Scientist: The target is a lipoyl-binding domain-containing protein from the flowering-plant group Mesangiospermae. Domains of this kind typically carry a lipoyl cofactor on a lysine. The binder is a nanobody, and both chains are numbered sequentially from the first residue shown.
Target sequence: MGTSLIPSSSKLSRNPNSFPPLHRNKPLIQAKIREIFMPALSSTMTEGKIVSWVKSEGDKLSKGESVVVVESDKADMDVETFYDDYLAAIMVDEGGVAAVGSAIAFLAETEEIS
Starting nanobody: QVQLVESGGGLVRTGGSLRLSCAASGSNSRYFLMKWYRQAPGLQREWIATIYPNGNTDYASSVEGRFTGSRENEETVYLYLNNLEPEDTAVYYCEVIDLMRAEEYWGQGTQVTVSS

This is the structural model for those sequences.
Amino acid sequence: MGTSLIPSSSKLSRNPNSFPPLHRNKPLIQAKIREIFMPALSSTMTEGKIVSWVKSEGDKLSKGESVVVVESDKADMDVETFYDDYLAAIMVDEGGVAAVGSAIAFLAETEEIS
Amino acid sequence: QVQLVESGGGLVRTGGSLRLSCAASGSNSRYFLMKWYRQAPGLQREWIATIYPNGNTDYASSVEGRFTGSRENEETVYLYLNNLEPEDTAVYYCEVIDLMRAEEYWGQGTQVTVSS
């Protein structure tokens, strides 16, 4: 009987206290987590380099904001977020290289919801 | 599957301090987002603090300046409770979000009681 706190479980069948019962260490609710992926900056690109992170873990992100600057063999490009989220984790540090299509950061929903 | 161990609660006098700990194990995830909440009898659970994988922290305004979160390693965080007041009396819970699996786990809670 997994349950989230208040928000997504407004259906009448949810326990109003919303905490899971006394089941320790049991996964109960899948959190809303999104990923940022290393983009393909050209048709032949297989990997990219992180030039700089514009945001830090914990920063709130607004739709359309730049989160990270990545580099191919040709140019630097800002990678923007499509959602209003928080930057939950950076997976590839500045100077690091990641394959196109691999995850480079995690985003999480706002704390009021989770 | 993640296993959570919370500890550090107890009885203290007003103005006292405690250190709570939350340790997550049993997963090969390297990215745990760890949050502290508290719940006093008859009240709704209140978010207190978030500790990000790199050690950055955010706090609820009700505890900012008195409580400090820190990350010891990928699996373990602490919450330092300073200048405790009777209103801080509650069961304190750790929530762990495994970012790689998008899964959420809760501890059993640890009681903090602040006497006047």
């Amino acid at each position: 009987m997994g349950t989230s706190l208040i928000p997504s479980s407004s259906k009448l069948s949810r326990n109003p206290n919303s905490f899971p019962p006394l089941h320790r260490n049991k996964p109960l609710i899948q959190a809303k987590i999104r990923e940022i992926f290393m983009p393909a900056l050209s048709s032949t690109m297989t990997e990219g380099k992180i030039v700089s992170w514009v945001k830090s873990e914990g920063d709130k992100l607004s739709k359309g904001e730049s989160v990270v600057v990545v580099e191919s063999d040709k140019a630097d490009m800002d990678v923007e977020t499509f959602y209003d989220d928080y930057l939950a984790a950076i997976m590839v540090d500045e100077g690091g290289v990641a394959a196109v299509g691999s995850a480079i950061a995690f985003l999480a929903e706002t704390e009021e919801i989770s | 599957q993640v296993q959570l161990v919370e500890s550090g609660g107890g009885l203290v006098r007003t103005g006292g301090s405690l250190r709570l700990s939350c340790a997550a194990s049993g997963s090969n995830s390297r990215y745990f987002l760890m949050k502290w909440y508290r719940q006093a009898p008859g009240l709704q659970r209140e978010w207190i603090a978030t500790i990000y994988p790199n050690g950055n922290t955010d706090y609820a305004s009700s505890v900012e300046g008195r409580f400090t979160g820190s990350r010891e390693n990928e699996e373990t965080v602490y919450l330092y409770l300073n200048n405790l007041e009777p209103e801080d009396t509650a069961v304190y819970y750790c929530e762990v979000i495994d970012l790689m699996r998008a899964e959420e786990y809760w501890g059993q809670g640890t009681q903090v009681t602040v006497s006047s």
Where does the nanobody sit?

Colleague: On a mostly greasy patch with acidic edges. Target strands supply I33, A88, A89 and F106, loops supply A31, E57 and M91, and a short helix near the end of the chain holds E111 and E112. In the starting model, binder L99 in CDR3 lies against target I33, A88 and F106, while Y31 in CDR1 covers M91 and F106. CDR2 residues Y52, P53, N54 and N56 gather around E57. Poses and outcomes here are all computed predictions, and no experiment has checked any of them.

Scientist: The first step pairs two substitutions, N56→S in CDR2 and L99→I in CDR3. How do they fare?

Colleague: The pair is strongly disfavored by the calculation, so the parent stays. N56 had a side-chain H-bond to the backbone of target E57, and L99 filled the greasy spot between I33, A88 and F106. The variant has no reliable pose, so its contacts can't be read. Perhaps isoleucine's different shape fills that spot less well, but the pair doesn't separate the two effects.

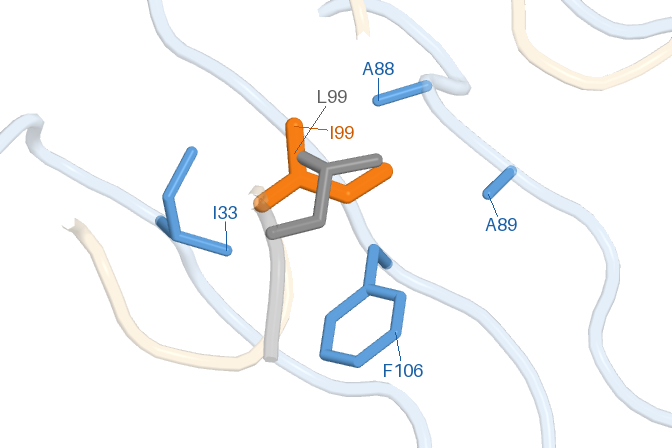
Close-up of L99→I laid onto the earlier design's pose, with the old side chain gray, the new one orange and target residues I33, A88, A89 and F106 blue. Throughout, dashed lines are the polar contacts of just the one model drawn; the text counts only contacts that most of the models share.

Scientist: What if L99→I comes with Y31→S in CDR1 instead?

Colleague: That is predicted to be highly deleterious, and the parent is unchanged. Y31 had been resting on target M91 and F106. Again the model can't place the variant dependably. Serine is small and polar, so it probably gives up the aromatic cover over those two residues, though L99→I may contribute too.

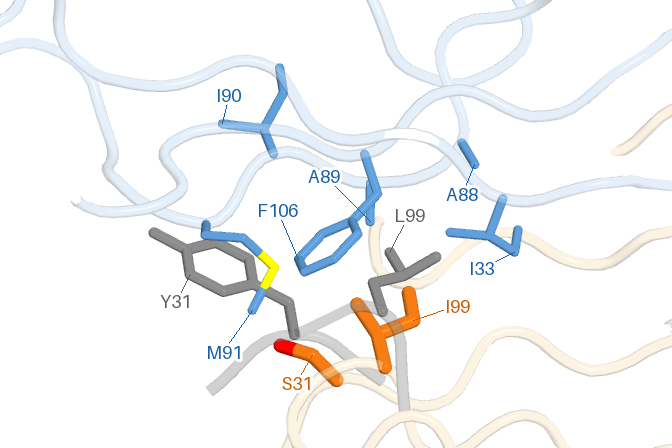
Close-up of Y31→S and L99→I, with target residues I33, A88, A89, I90, M91 and F106.

Scientist: Now D58→H in CDR2 with E104→S in CDR3?

Colleague: This pair is favored by the calculation, and both substitutions carry forward into a new parent. D58 hardly met target G58, whereas H58 lies against G58 and E111 and H-bonds to E111. S104 keeps the backbone-to-backbone H-bond with target I29 but loses the side-chain packing there. Removing a negative charge near acidic E111 is a plausible reason, although the two changes aren't tested apart.

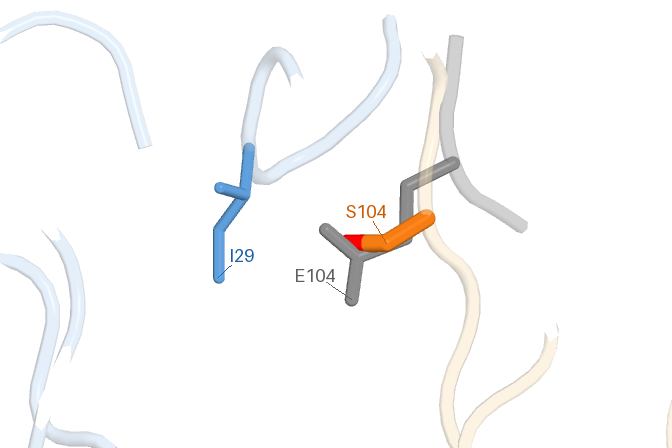
Close-up of E104→S beside target residue I29.

Scientist: The next step trims CDR3 with L99→P and A102→G. What happens?

Colleague: It is predicted to be deleterious, and the parent holds. P99 keeps only F106 of L99's three partners. G102 retains the backbone H-bonding with target A31 but no longer packs on I33. The pose shifts as well: K35 gains a salt bridge with E111, while H58 loses its contacts there and Y31 leaves F106. The likeliest reason is the lost greasy contact around I33 and A88.

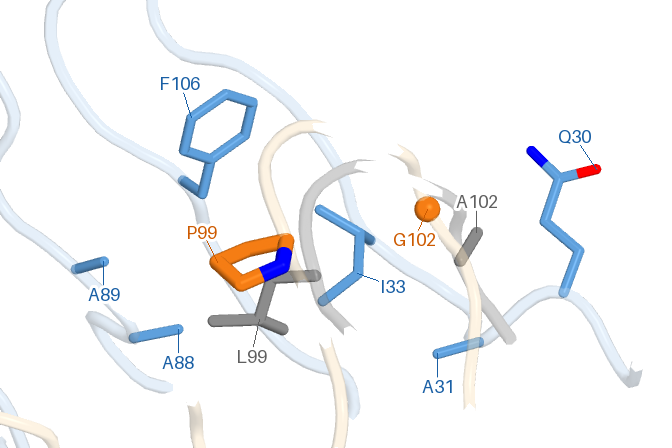
Close-up of L99→P and A102→G, with target residues Q30, A31, I33, A88, A89 and F106.

Scientist: And Y31→E together with S104→V?

Colleague: Strongly disfavored by the calculation, with no change of parent. Y31 sat on M91 and F106, and S104 held its backbone H-bonds with I29. No trustworthy pose emerges for the variant. A negative charge is probably a poor replacement for an aromatic ring on that greasy surface, but the share due to S104→V is unknown.

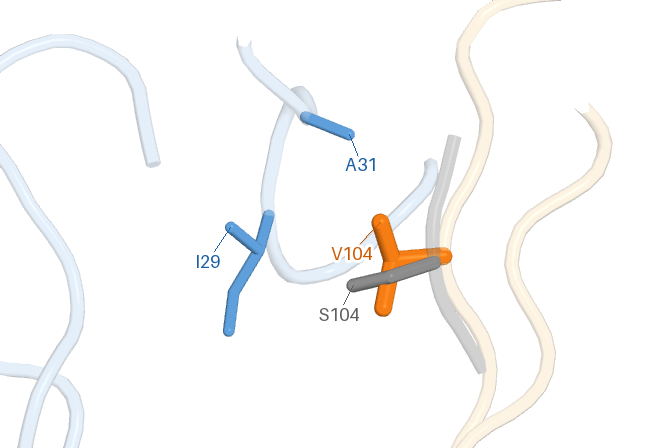
Close-up of S104→V laid onto the earlier design's pose, with target residues I29 and A31.

Scientist: How about N54→I in CDR2 and R101→K in CDR3?

Colleague: The calculation puts this pair far below the parent, which stays. Yet I54 keeps both the backbone H-bond to target E57 and the packing on it. R101 had only grazed Q30, and K101 has no lasting contact. Elsewhere, H58 trades E111 for Y86. These contacts don't explain so large a drop.

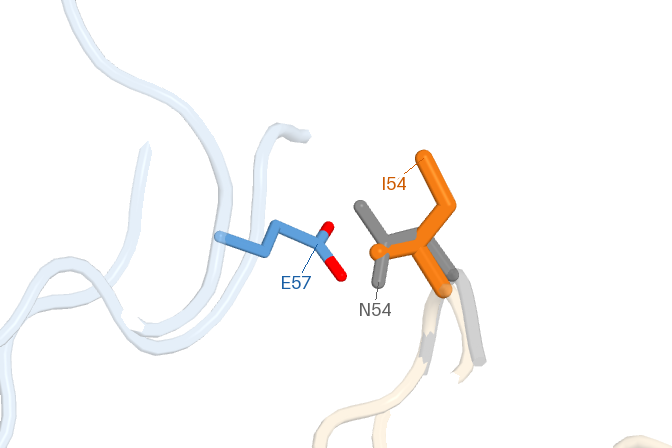
Close-up of N54→I beside target residue E57.

Scientist: Then L33→I in CDR1 with H58→E in CDR2?

Colleague: Predicted to be highly deleterious, so the parent remains. L33 had no steady target contact, while H58 packed on G58 and E111 and H-bonded to E111. The variant's pose is too uncertain to interpret. The simplest inference is repulsion, since E58 would put a negative charge near acidic E111.

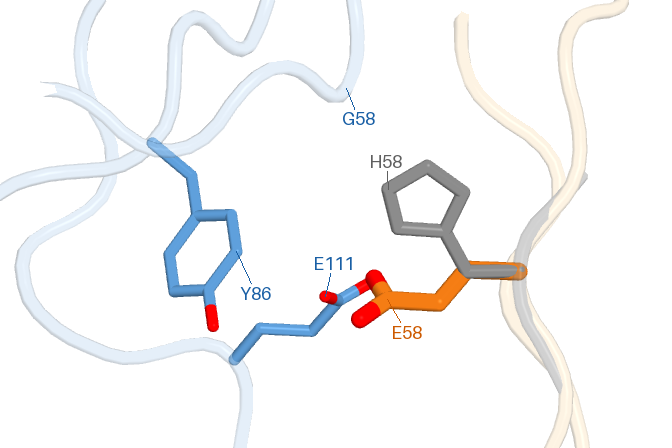
Close-up of H58→E laid onto the earlier design's pose, with target residues G58, Y86 and E111.

Scientist: What about Y52→N in CDR2 and A102→W in CDR3?

Colleague: Also strongly disfavored by the calculation, and not adopted. In the parent, Y52 packs on E57, G58 and A88 and H-bonds to E111. A102 pairs its backbone with that of A31 and touches I33. The model finds no dependable arrangement for the variant. Tryptophan may simply be too bulky where alanine fits, though losing the ring at 52 could matter as much.

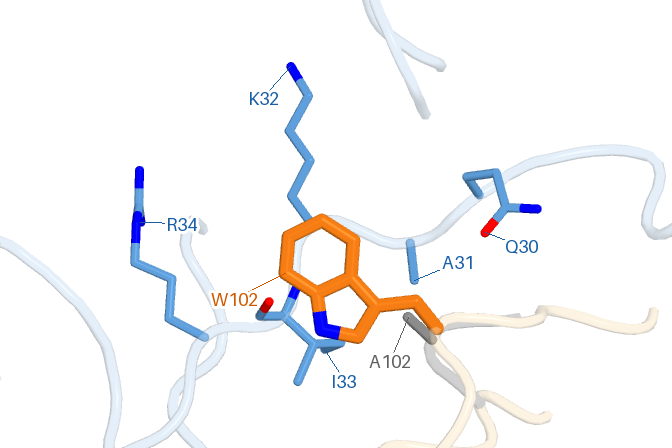
Close-up of A102→W laid onto the earlier design's pose, with target residues Q30, A31, K32, I33 and R34.

Scientist: L33→K and L99→W?

Colleague: This one is predicted to be severely deleterious, and the parent survives. L33 still had no steady contact, and L99 was packed against I33, A88 and F106. Once more there is no pose to trust. Tryptophan is probably too large for leucine's place, but the new lysine can't be ruled out as a cause.

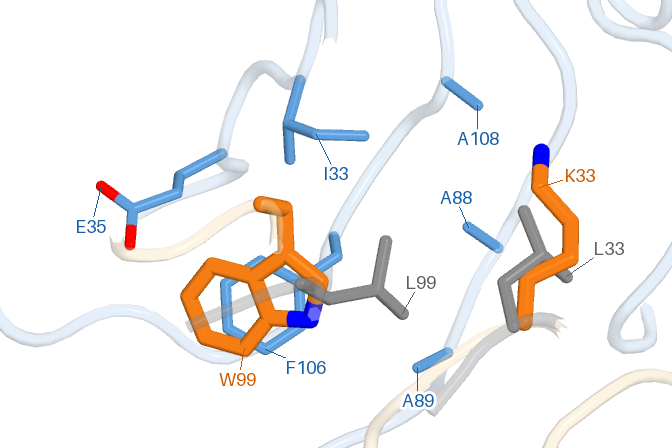
Close-up of L33→K and L99→W laid onto the earlier design's pose, with target residues I33, E35, A88, A89, F106 and A108.

Scientist: Next come R30→Y in CDR1 and P53→L in CDR2.

Colleague: They are disfavored by the calculation, and the parent is kept. Position 30 has no steady contact before or after. P53 packed on E57 and A89, and L53 keeps only A89, while H58 gains Y86. The lost E57 contact points the right way, but the contacts leave most of the result unexplained.

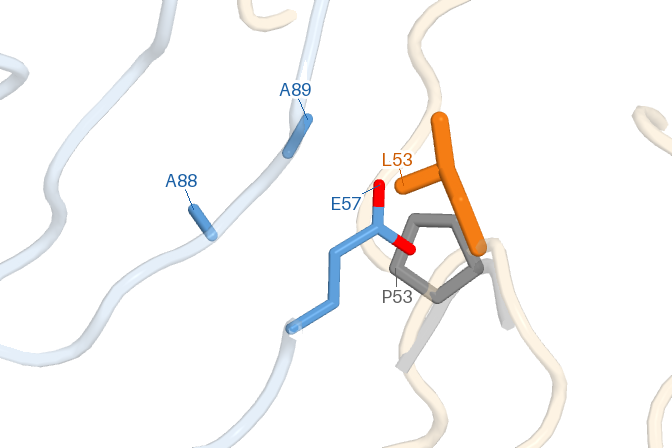
Close-up of P53→L, with target residues E57, A88 and A89.

Scientist: Now Y52→F and N56→A, both in CDR2. Each removes a polar group.

Colleague: The pair is strongly favored by the calculation, and both substitutions enter the new parent. Y52 loses its H-bond to E111 and its contact with E57, but F52 packs on G58, A88 and I113. A56 gives up the side-chain H-bond to the E57 backbone. The pose shifts, so that L33 reaches I113 and W47 packs on S114 and H-bonds through its side chain to the I113 backbone. H58 loses G58 and E111, and P53 loses E57. A purely greasy ring probably suits A88 and I113 better, though the credit belongs to the pair.

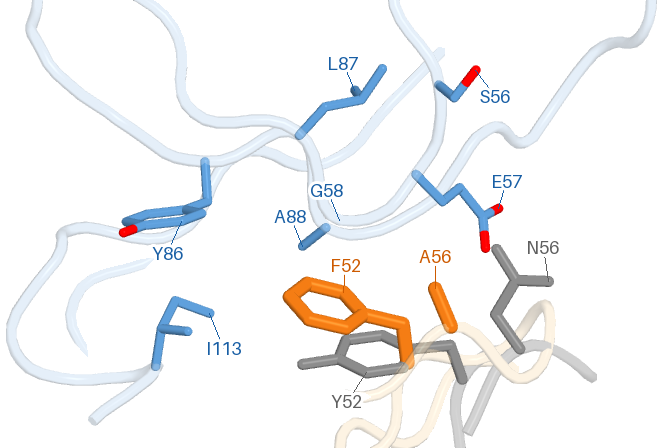
Close-up of Y52→F and N56→A, with target residues S56, E57, G58, Y86, L87, A88 and I113.

Scientist: Can the rings be replaced, with Y31→K and F52→L?

Colleague: Not according to the prediction, which is highly deleterious; the parent stands. K31 leaves M91 and F106 for A89. L52 keeps G58 and A88, swapping I113 for Y86. The pose moves too, costing L33 its contact with I113 and K35 its packing and side-chain H-bond at E112. Losing two aromatic rings is the likely common thread.

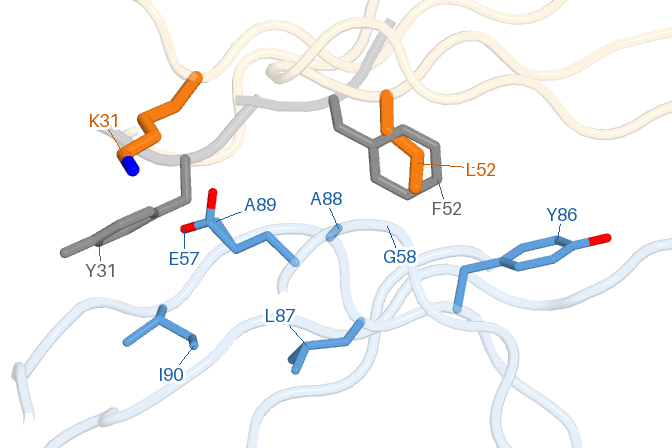
Close-up of Y31→K and F52→L, with target residues E57, G58, Y86, L87, A88, A89 and I90.

Scientist: L33→I returns, this time with M100→V in CDR3. Does the new setting matter?

Colleague: Here the pair is predicted to be beneficial, and both substitutions are carried forward. I33 packs on target A88 instead of I113, and V100 keeps M100's contact with F106. Y31 also gains A89. Some packing disappears, from I97 to target I33 and from S104 to I29. Binder E95 is no longer close to target E112, and easing that like-charge contact may help.

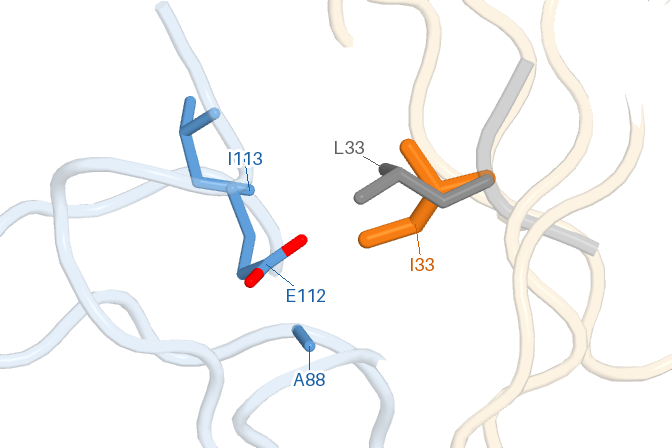
Close-up of L33→I, with target residues A88, E112 and I113.

Scientist: What do N54→R and E103→Y add?

Colleague: Many contacts, but the step is predicted to be neutral, so neither is adopted. R54 keeps the backbone H-bond to E57 and adds salt bridges with E57 and D93, plus packing and a side-chain H-bond at I90. Y103 keeps L28 and gains Q30. Presumably some cost offsets these gains, but the contacts don't show what it is.

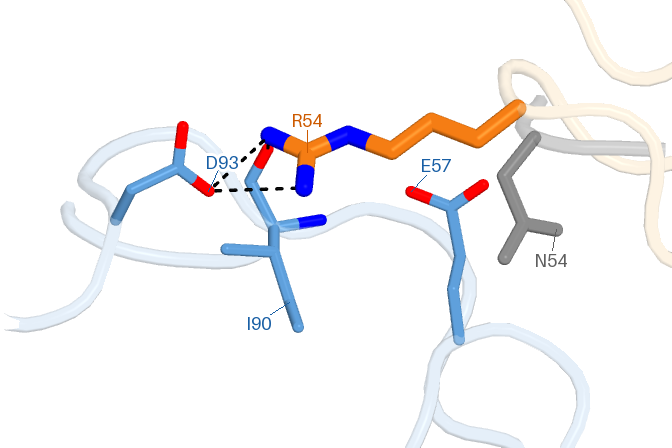
Close-up of N54→R, with target residues E57, I90 and D93.

Scientist: And P53→D with N54→T?

Colleague: Strongly disfavored by the calculation, with the parent retained. P53 only skimmed E57, A88 and A89, while N54 packed on E57 and held it through a backbone H-bond. The variant can't be placed with confidence. Aspartate would bring a negative charge towards E57, a likely problem, but N54→T may share the blame.

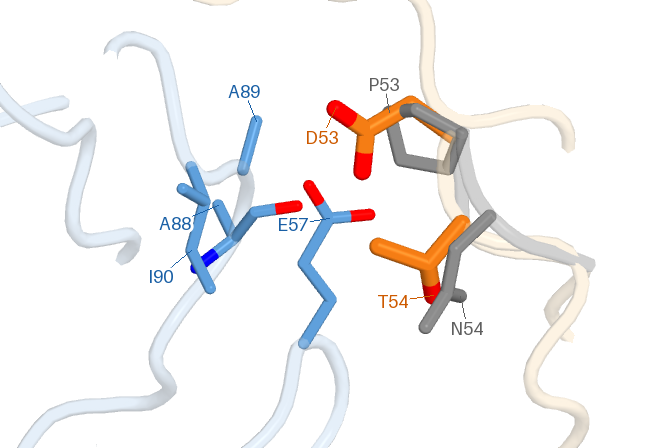
Close-up of P53→D and N54→T laid onto the earlier design's pose, with target residues E57, A88, A89 and I90.

Scientist: Last, F52→Y and A56→N, which restore the original CDR2 pair in the current parent.

Colleague: They are predicted to be deleterious, and the parent is unchanged. Y52 regains E57 but loses I113, and N56 recovers its side-chain H-bond to the E57 backbone. R30 and H58 gain contacts too. Against that, W47 and T50 lose side-chain H-bonds to the I113 backbone, and K35 no longer packs on I113. The polar gains at E57 apparently don't repay what is lost around I113.

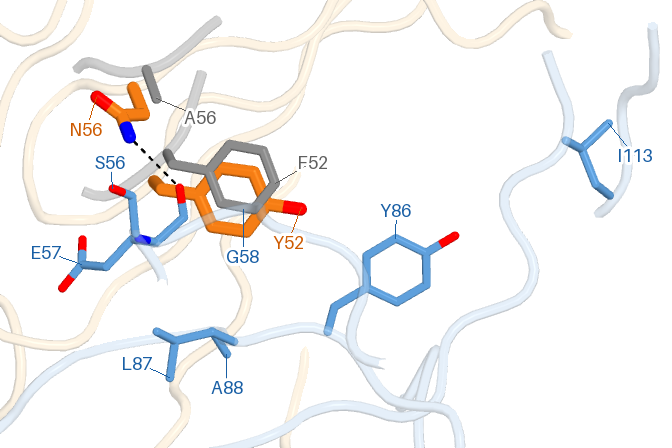
Close-up of F52→Y and A56→N, with target residues S56, E57, G58, Y86, L87, A88 and I113.

Scientist: So which design is the overall best?

Colleague: The parent formed by L33→I and M100→V, which also carries Y52→F, N56→A, D58→H and E104→S. It is predicted to be far better than the start, with a confidently modelled interface.
Best design: QVQLVESGGGLVRTGGSLRLSCAASGSNSRYFIMKWYRQAPGLQREWIATIFPNGATHYASSVEGRFTGSRENEETVYLYLNNLEPEDTAVYYCEVIDLVRAESYWGQGTQVTVSS

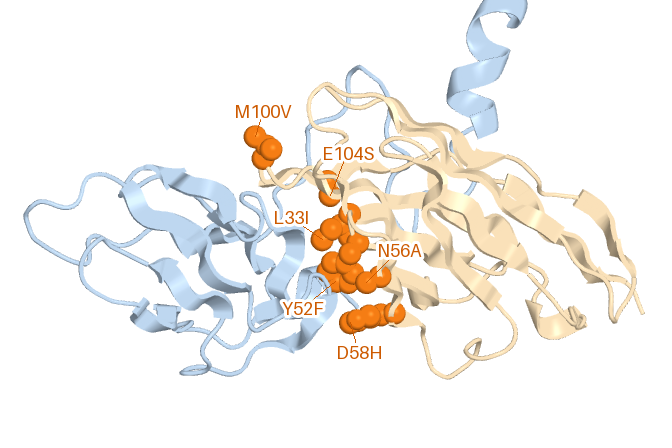
The whole final complex, with the target pale blue, the binder pale orange and the side chains that differ from the start shown as orange spheres.

Scientist: What does this target want from a binder?

Colleague: The predictions favor a greasy, aromatic center. Leucine at 99 covers I33, A88 and F106, and every pair replacing it with isoleucine, proline or tryptophan does worse. Tyrosine at 31 covers A89, M91 and F106, and serine, glutamate and lysine all appear in losing pairs. At 52, phenylalanine against A88 and I113 is preferred, with alanine at 56, but those two are only ever compared together.

Scientist: And around that center?

Colleague: Small residues look best at 102, where the backbone pairs with A31, though both alternatives there came with other changes. Serine serves at 104, beside I29. Isoleucine at 33 and valine at 100 work as a pair in the later pose. K35, W47 and T50 hold E112 and I113, and none of them was varied. N54 anchors E57 through its backbone; arginine there looks neutral, while isoleucine and threonine sit in losing pairs. The predictions also favor keeping proline at 53.

Scientist: What should be avoided?

Colleague: Mainly extra negative charge near E57, E111 and E112. Histidine at 58 appears in a winning pair and glutamate in a losing one, which fits that view without proving it. Polar or charged replacements for the central rings also look poor. And extra contacts alone are no guide: the arginine at 54 gains several without any predicted improvement.